# Side-chain swaps in a minibinder against a Conexibacter CBS-domain protein

The target is a putative signal transduction protein with CBS domains from Conexibacter, possibly a single domain of it.

Target sequence: MCKTAREFVTGIGECVSEYETVLEGARKLAEFGVAALPICGDDRNVVGMLFERDVVRIVAERRDPDSIRIGLLADHVSVVDANAPIYDAWTTMIEGDLDSAPVTDEGRLIGMLRRTDLHSQIGERAIGDPRPARAVAQV

Starting binder sequence: SELERILRKLRRSGGKFEDMDEFIEDFARYLERYKGRATEEDIEELKRALEEAVEVLAKLFPNRTEREILRYVLRKLRSRGIELKFKV

This is the structural model for those sequences.
Amino acid sequence: MCKTAREFVTGIGECVSEYETVLEGARKLAEFGVAALPICGDDRNVVGMLFERDVVRIVAERRDPDSIRIGLLADHVSVVDANAPIYDAWTTMIEGDLDSAPVTDEGRLIGMLRRTDLHSQIGERAIGDPRPARAVAQV
Amino acid sequence: SELERILRKLRRSGGKFEDMDEFIEDFARYLERYKGRATEEDIEELKRALEEAVEVLAKLFPNRTEREILRYVLRKLRSRGIELKFKV
């Protein structure tokens, strides 16, 4: 009966390649009209996130975005497993202050999860039977 | 030694994106010689060689930091089943 993150995935799995330049990634952000895209490595595994703010930061630092491979920006990324219960996914996103997160199935990107989509679901269910104790123990 | 040859090859490279990946490939191939039996002394030698390589790469790619380069190299090695632990 517990819903999983897979049920709330949005998008068609669009991403940027770690082998593309930051400039090419910026073009994709603009083309798709999004503030962030997952960075995919080989086999569509998620290795990071590219944010509009990363592009802005690089420009502000006077670094040439066409000379930087996106993979060099990849760092720790919070992902949500597709089979994770929505309460665990929501907890992960709240604790990480994430408006959106990539959803993976066996490490492979399947789409994005938006916090606002979970908030409406959690609010509907949590009103009747809240059980927050397990979420505290995981952090 | 073979590590010195790999480092000399890197120092002579032109600073293209592909040169970093080629170093990673050479280094990963060299590590296969240990077949999972590297001693602590071997590991420290490998760490010193990698630190030297990162310094060389930072000079070749001045638009990137040593931290960015090290993070990338370690991630690519890990994707090949090789994990070296660094305090950063």

All structures and outcomes here are computed predictions, and none has been confirmed by experiment.

## p.Arg75Gly and p.Lys76Ile

What happens when neighbouring Arg75 and Lys76, in binder helix 4, become glycine and isoleucine?

The pair is predicted to be damaging. It removes two positive charges, and glycine tends to loosen helices, but neither swap can be singled out. The model cannot reliably place this candidate or the starting design on the target, so there are no contacts to compare.

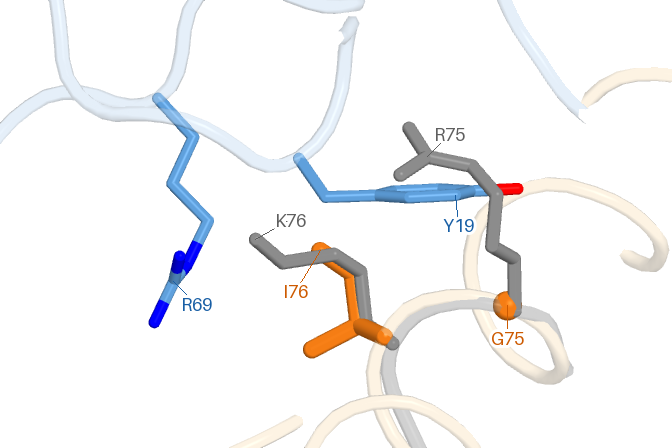
p.Arg75Gly and p.Lys76Ile near target Tyr19 and Arg69, with the old binder laid onto the new pose, old side chains gray, new ones orange and target residues blue. Here and below, any dashes link polar atoms that lie close in one sampled model; the description keeps to bonds found in a majority of the models.

## p.Arg75Lys

Can lysine stand in for the binder's Arg75?

Predicted binding is reduced relative to the start. Lysine keeps the charge but lacks arginine's broad, hydrogen-bonding guanidinium group. Charge alone may therefore be insufficient, although no dependable pose supports that inference.

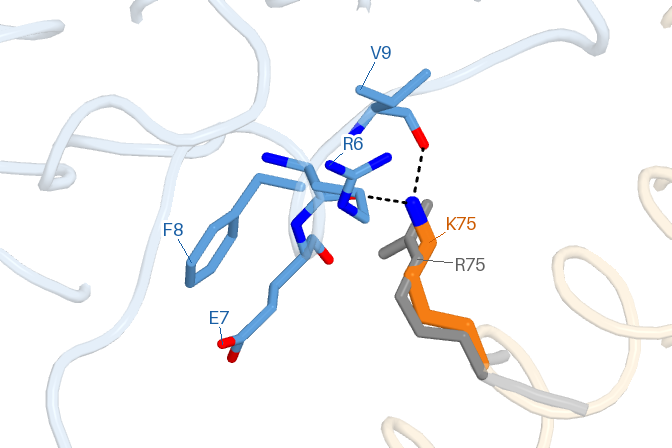
p.Arg75Lys with target Arg6, Glu7, Phe8 and Val9, the old binder laid onto the new pose.

## p.Phe17Arg and p.Asn63Gly

How does the binder fare with arginine replacing Phe17 in helix 2 and glycine replacing Asn63 in a loop?

By the model, it is less likely to bind than the start. An aromatic ring gives way to a charge while the loop loses a polar side chain. With placement uncertain, contacts cannot show which change matters.

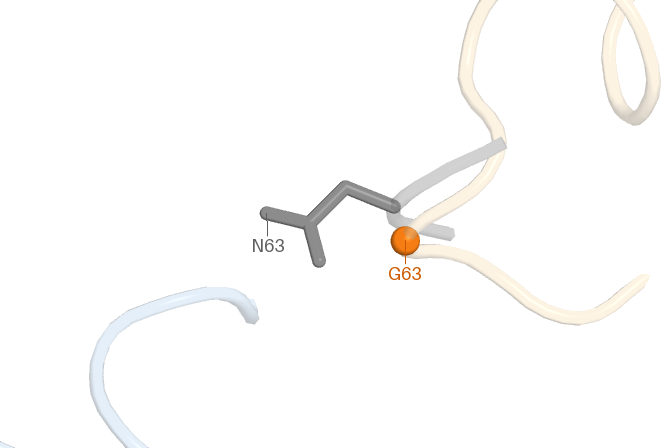
p.Asn63Gly, with the old binder laid onto the new pose and no target residue near enough to draw.

## p.Phe17Leu

What if the binder's Phe17 alone changes, this time to leucine?

This swap is also predicted to be damaging. Leucine stays hydrophobic and suits a helix, but it is smaller and not aromatic. The complex remains too uncertain to explain the result.

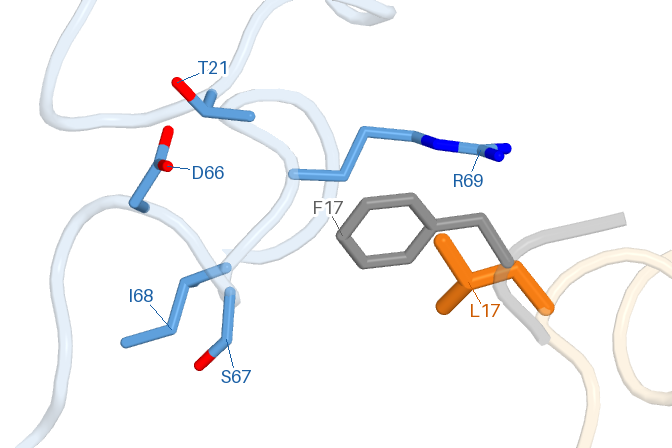
p.Phe17Leu beside target Thr21, Asp66, Ser67, Ile68 and Arg69.

## p.Ile69Leu

Does exchanging Ile69 for its isomer leucine, in binder helix 4, make a difference?

It does, and predicted binding falls below that of the start. Moving the side chain's branch point might alter helix packing, but there are no trustworthy contacts to check.

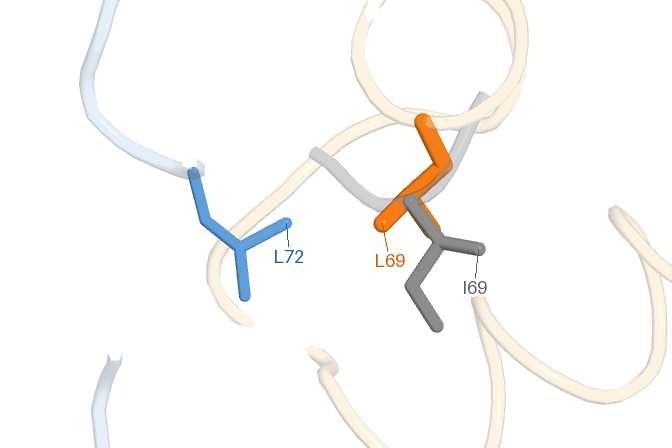
p.Ile69Leu beside target Leu72.

## p.Lys9Arg

In binder helix 1, what follows from replacing Lys9 with arginine?

The candidate is less likely to bind, by the model, despite keeping its charge. It has no settled position on the target, and the cause is unclear.

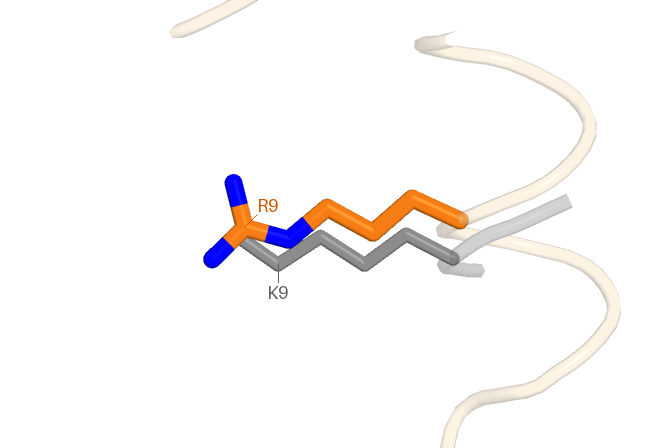
p.Lys9Arg, with no target residue close enough to draw.

## p.Arg71Phe

How does phenylalanine do in place of Arg71 in binder helix 4?

Predicted binding is reduced. The ring cannot form arginine's salt bridges or side-chain hydrogen bonds, a possible cost that these uncertain structures cannot confirm.

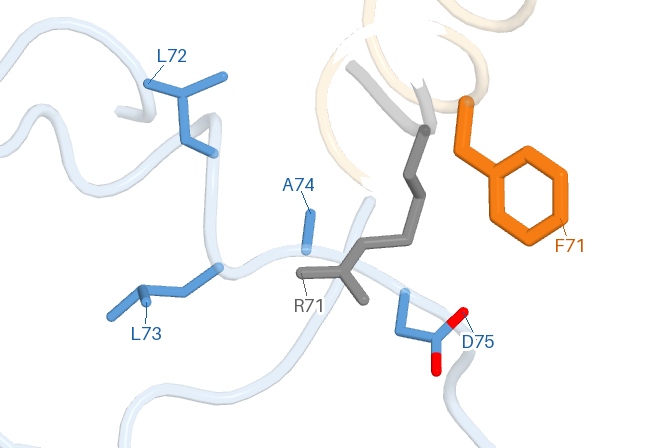
p.Arg71Phe near target Leu72, Leu73, Ala74 and Asp75.

## p.Tyr72Ile

One residue further along that binder helix, what comes of turning Tyr72 into isoleucine?

The model rates the swap as damaging. Both ring and hydroxyl disappear, but without a reliable pose neither loss can be tied to a target partner.

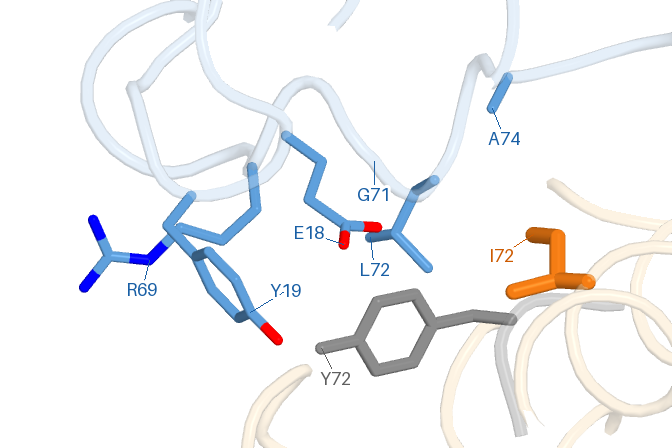
p.Tyr72Ile among target Glu18, Tyr19, Arg69, Gly71, Leu72 and Ala74.

## p.Arg75Leu

What is the effect of leucine in place of the binder's Arg75?

Binding is predicted to be less likely than for the start, and placement stays uncertain. Leucine is comfortable in helices, which suggests that arginine offers something beyond helix stability.

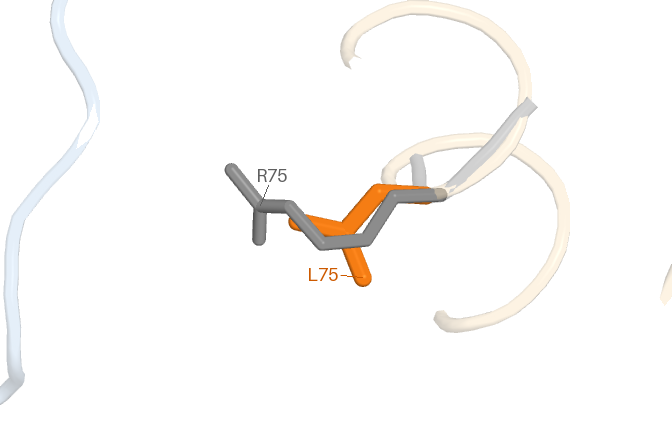
p.Arg75Leu, with the old binder laid onto the new pose and no target residue in drawing range.

## p.Arg75Pro

And if the binder's Arg75 becomes proline?

Proline is predicted to be damaging too. It removes the charge and a backbone hydrogen-bond donor, so it may distort helix 4, though the model offers no firm interface to inspect.

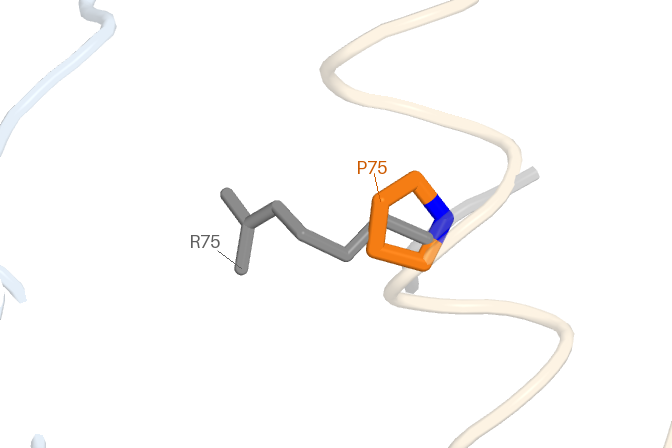
p.Arg75Pro, with the old binder laid onto the new pose and no target residue near enough to show.

## p.Lys76Arg

How does arginine compare with Lys76 in binder helix 4?

It reduces predicted binding, so the start remains the best design so far. Since the charge is unchanged, size or geometry may matter, but neither version docks convincingly.

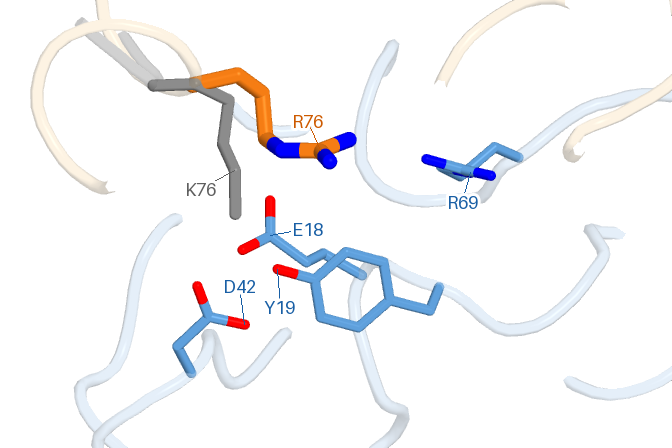
p.Lys76Arg near target Glu18, Tyr19, Asp42 and Arg69.

## p.Arg64Tyr

What happens when Arg64, in the binder loop before helix 4, becomes tyrosine?

Predicted binding is greatly improved. The binder now takes a well-defined position, with Tyr64 resting against target Ile68 and Leu72 and hydrogen bonding to the backbone of target Arg69.

An aromatic ring plausibly covers this hydrophobic patch better than a charged side chain does. The old arginine may also have been unwelcome near target Arg63 and Arg69. This candidate becomes the best design so far.

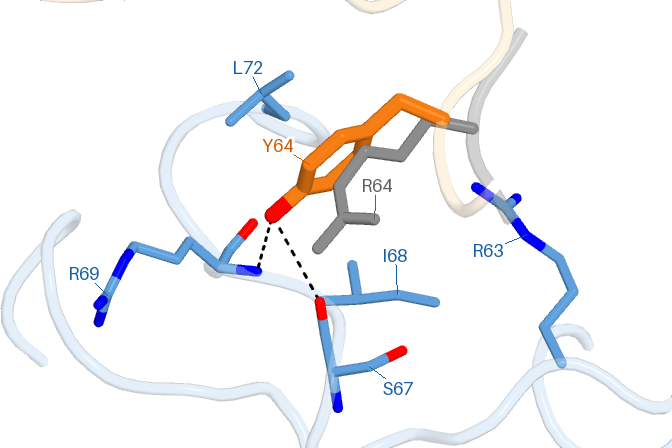
p.Arg64Tyr with target Arg63, Ser67, Ile68, Arg69 and Leu72.

## p.Phe17Pro and p.Phe86Met

With Tyr64 in place, how does the binder respond to proline for Phe17 in helix 2 and methionine for Phe86 in a loop?

The pair is predicted to be advantageous, and both swaps are carried forward. Phe17 lies against target Arg69 and Leu72, whereas Pro17 only grazes Arg69. Binder position 86 has no consistent target contact with either side chain, and binder Arg71 loses its hydrogen bond to the backbone of target Leu72.

These contacts do not explain the gain. An effect within the binder's own fold is possible, but neither swap can take the credit alone.

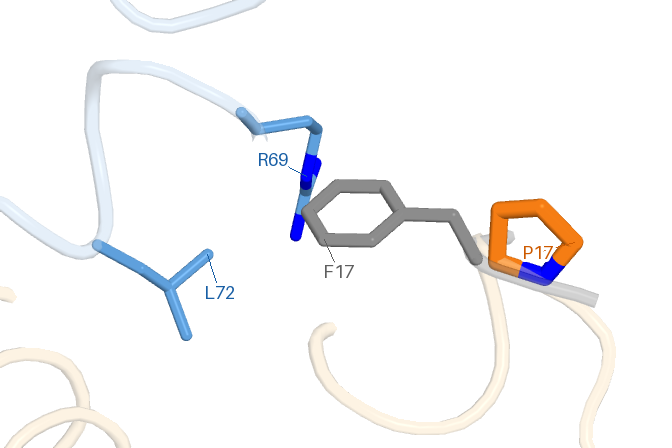
p.Phe17Pro beside target Arg69 and Leu72.

## p.Tyr64Trp

What does the larger ring system of tryptophan do in place of the binder's Tyr64?

It makes the candidate more likely to bind, by the model, and is kept. Trp64 still covers target Ile68 and Leu72, but hydrogen bonds to the target backbone at Ser67 instead of Arg69.

The neighbouring binder residue, Asn63, adjusts as well. It gains packing against target Arg63 and a hydrogen bond to the backbone of target Asp64, while its bond to target Ser67 moves from backbone to side chain. The indole seems to seat the whole loop more snugly.

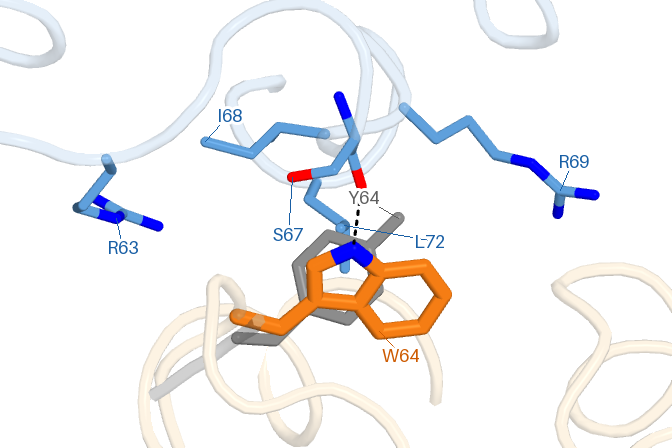
p.Tyr64Trp with target Arg63, Ser67, Ile68, Arg69 and Leu72.

## p.Lys76Arg alongside Trp64

Now that the binder carries Pro17, Trp64 and Met86, how does arginine fare in place of Lys76?

Predicted binding is reduced, as it is on the starting design, so lysine stays. Lys76 forms salt bridges with target Glu18 and Asp42 and a hydrogen bond with target Tyr19. Arg76 loses these and sits near the like charge of target Arg69.

New packing between binder Met20 and target Arg69 does not make up the difference. The site appears to suit lysine's compact ammonium group better than a bulky guanidinium.

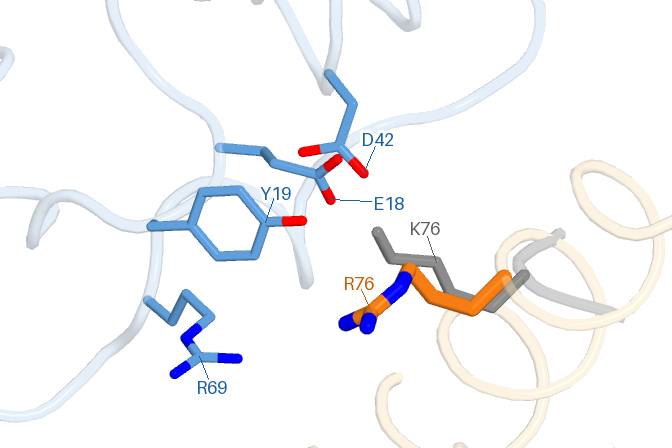
p.Lys76Arg among target Glu18, Tyr19, Asp42 and Arg69.

## p.Lys76Ile

What about isoleucine for the binder's Lys76, as a single swap?

It is predicted to be severely damaging and is dropped. Isoleucine cannot supply lysine's polar links to target Glu18, Asp42 and Tyr19, and the model can no longer place the binder reliably. Together with the arginine result, this suggests that position 76 needs both the charge and the shape of lysine.

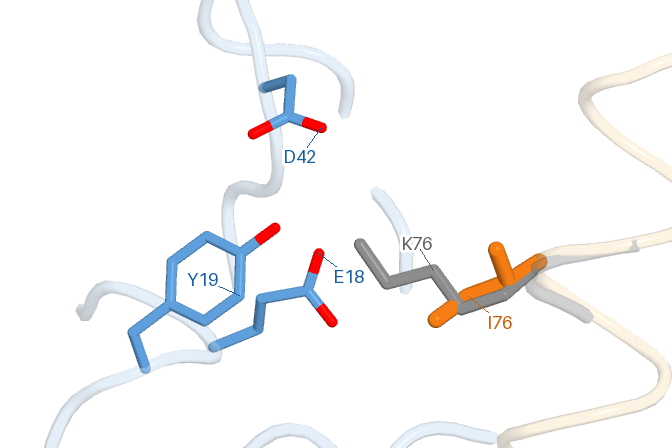
p.Lys76Ile laid onto the earlier design's pose, with target Glu18, Tyr19 and Asp42.

## p.Pro17Asp and p.Arg71Tyr

What results from combining aspartate for Pro17 in binder helix 2 with tyrosine for Arg71 in helix 4?

By the model, this candidate is far less likely to bind, and neither swap is kept. In the best design so far, Arg71 lies against target Asp75, forms a salt bridge with it, and hydrogen bonds to the target backbone at Ala74 and, once again, Leu72. Pro17 merely brushes target Arg69.

After the swaps, the binder sits differently and neither new residue holds a lasting target contact. Arg71 has more to lose, making it the likelier cause, but the pair does not isolate its effect.

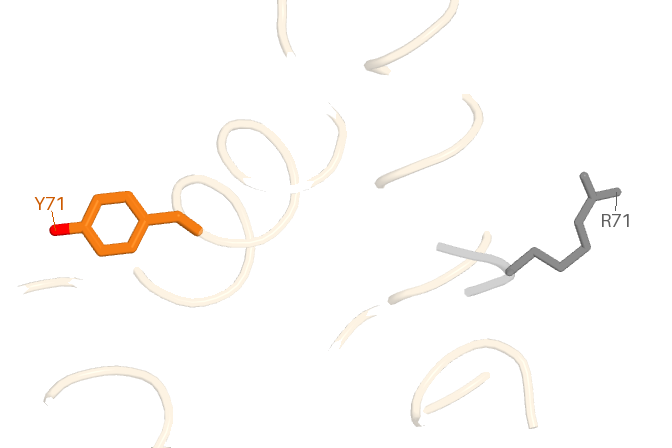
p.Arg71Tyr, with the old binder laid onto the new pose and no target residue close enough to draw.

## p.Asp21Thr

How does threonine do in place of Asp21 in binder helix 2?

Predicted binding is sharply reduced, so aspartate stays. Asp21 forms a salt bridge with target Arg69, while the neutral Thr21 finds no regular target partner. Binder Tyr72 also loses its hydrogen bond to that arginine, suggesting that Asp21 holds it where the tyrosine can reach it.

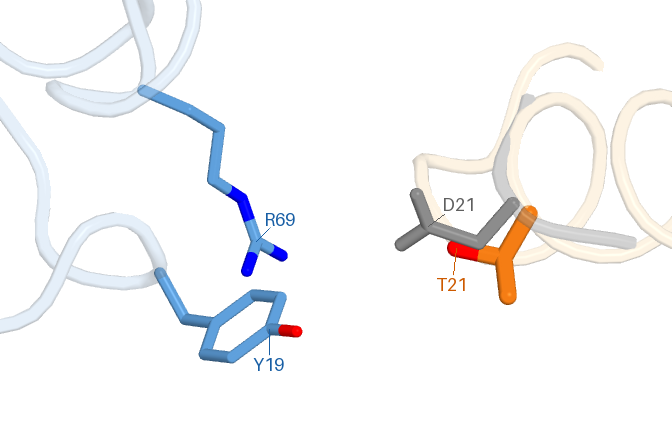
p.Asp21Thr near target Tyr19 and Arg69.

## p.Arg75Ala

What follows when Arg75 in binder helix 4 becomes alanine?

The swap is predicted to be highly damaging. Arg75 forms a salt bridge with target Glu18, leans on target Val47 and hydrogen bonds to the backbone of target Gly71. With alanine, the binder has no dependable placement.

Alanine favors helices, so the missing side-chain interactions are the probable cause. A need for arginine's reach and hydrogen bonding would also fit the lysine, leucine and proline results on the starting design, and the pair containing Gly75.

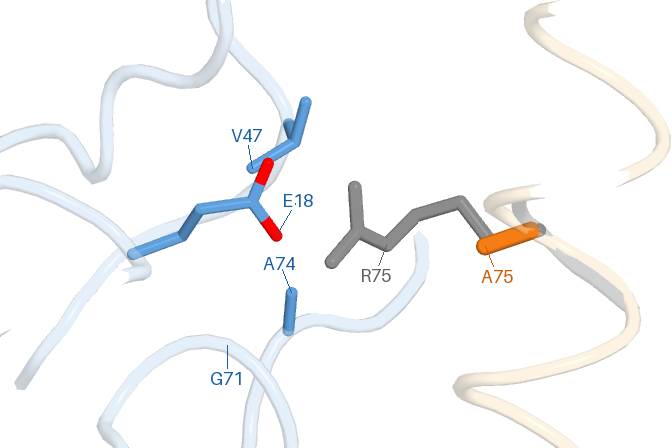
p.Arg75Ala laid onto the earlier design's pose, with target Glu18, Val47, Gly71 and Ala74.

## What this target wants from a binder

The best design overall carries p.Phe17Pro, p.Arg64Trp and p.Phe86Met. Its interface is modelled with confidence, and its predicted binding is greatly improved over the start.

Final binder sequence: SELERILRKLRRSGGKPEDMDEFIEDFARYLERYKGRATEEDIEELKRALEEAVEVLAKLFPNWTEREILRYVLRKLRSRGIELKMKV

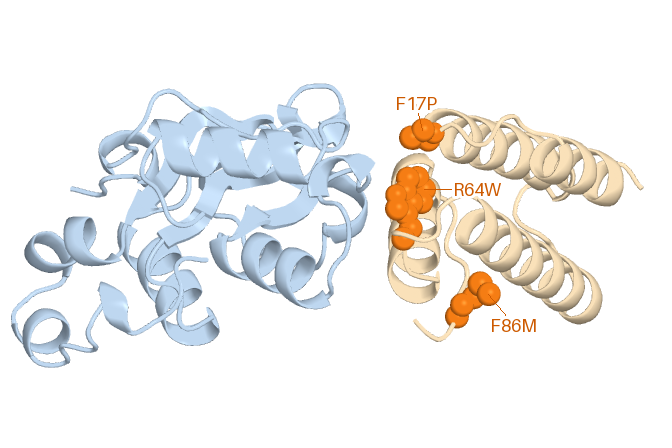
The whole final complex, with the target pale blue, the binder pale orange and side chains that differ from the start as orange spheres.

The predictions favor a large aromatic residue at binder position 64, tryptophan ahead of tyrosine, to cover target Ile68 and Leu72 and hydrogen bond to the nearby backbone. Beside it, the small polar Asn63 links the binder loop to target Arg63, Asp64 and Ser67.

Along binder helix 4, they favor closely matched charges: Arg75 for target Glu18, Lys76 for target Glu18 and Asp42, and probably Arg71 for target Asp75. Target Arg69 is best met by the binder's acidic Asp21 together with Tyr72, whose ring also rests on target Gly71 and Leu72. Binder Glu68 pairs with target Arg63, although no swap tests it. Pro17 and Met86 are supported only as a pair and contribute little direct contact.

The predictions argue against arginine at binder position 64, losing the acid at 21, isoleucine at 72, and uncharged replacements at 71, 75 or 76. Even exchanging lysine and arginine at 75 or 76 reduces predicted binding, so the favored side chains match the target in shape as well as charge.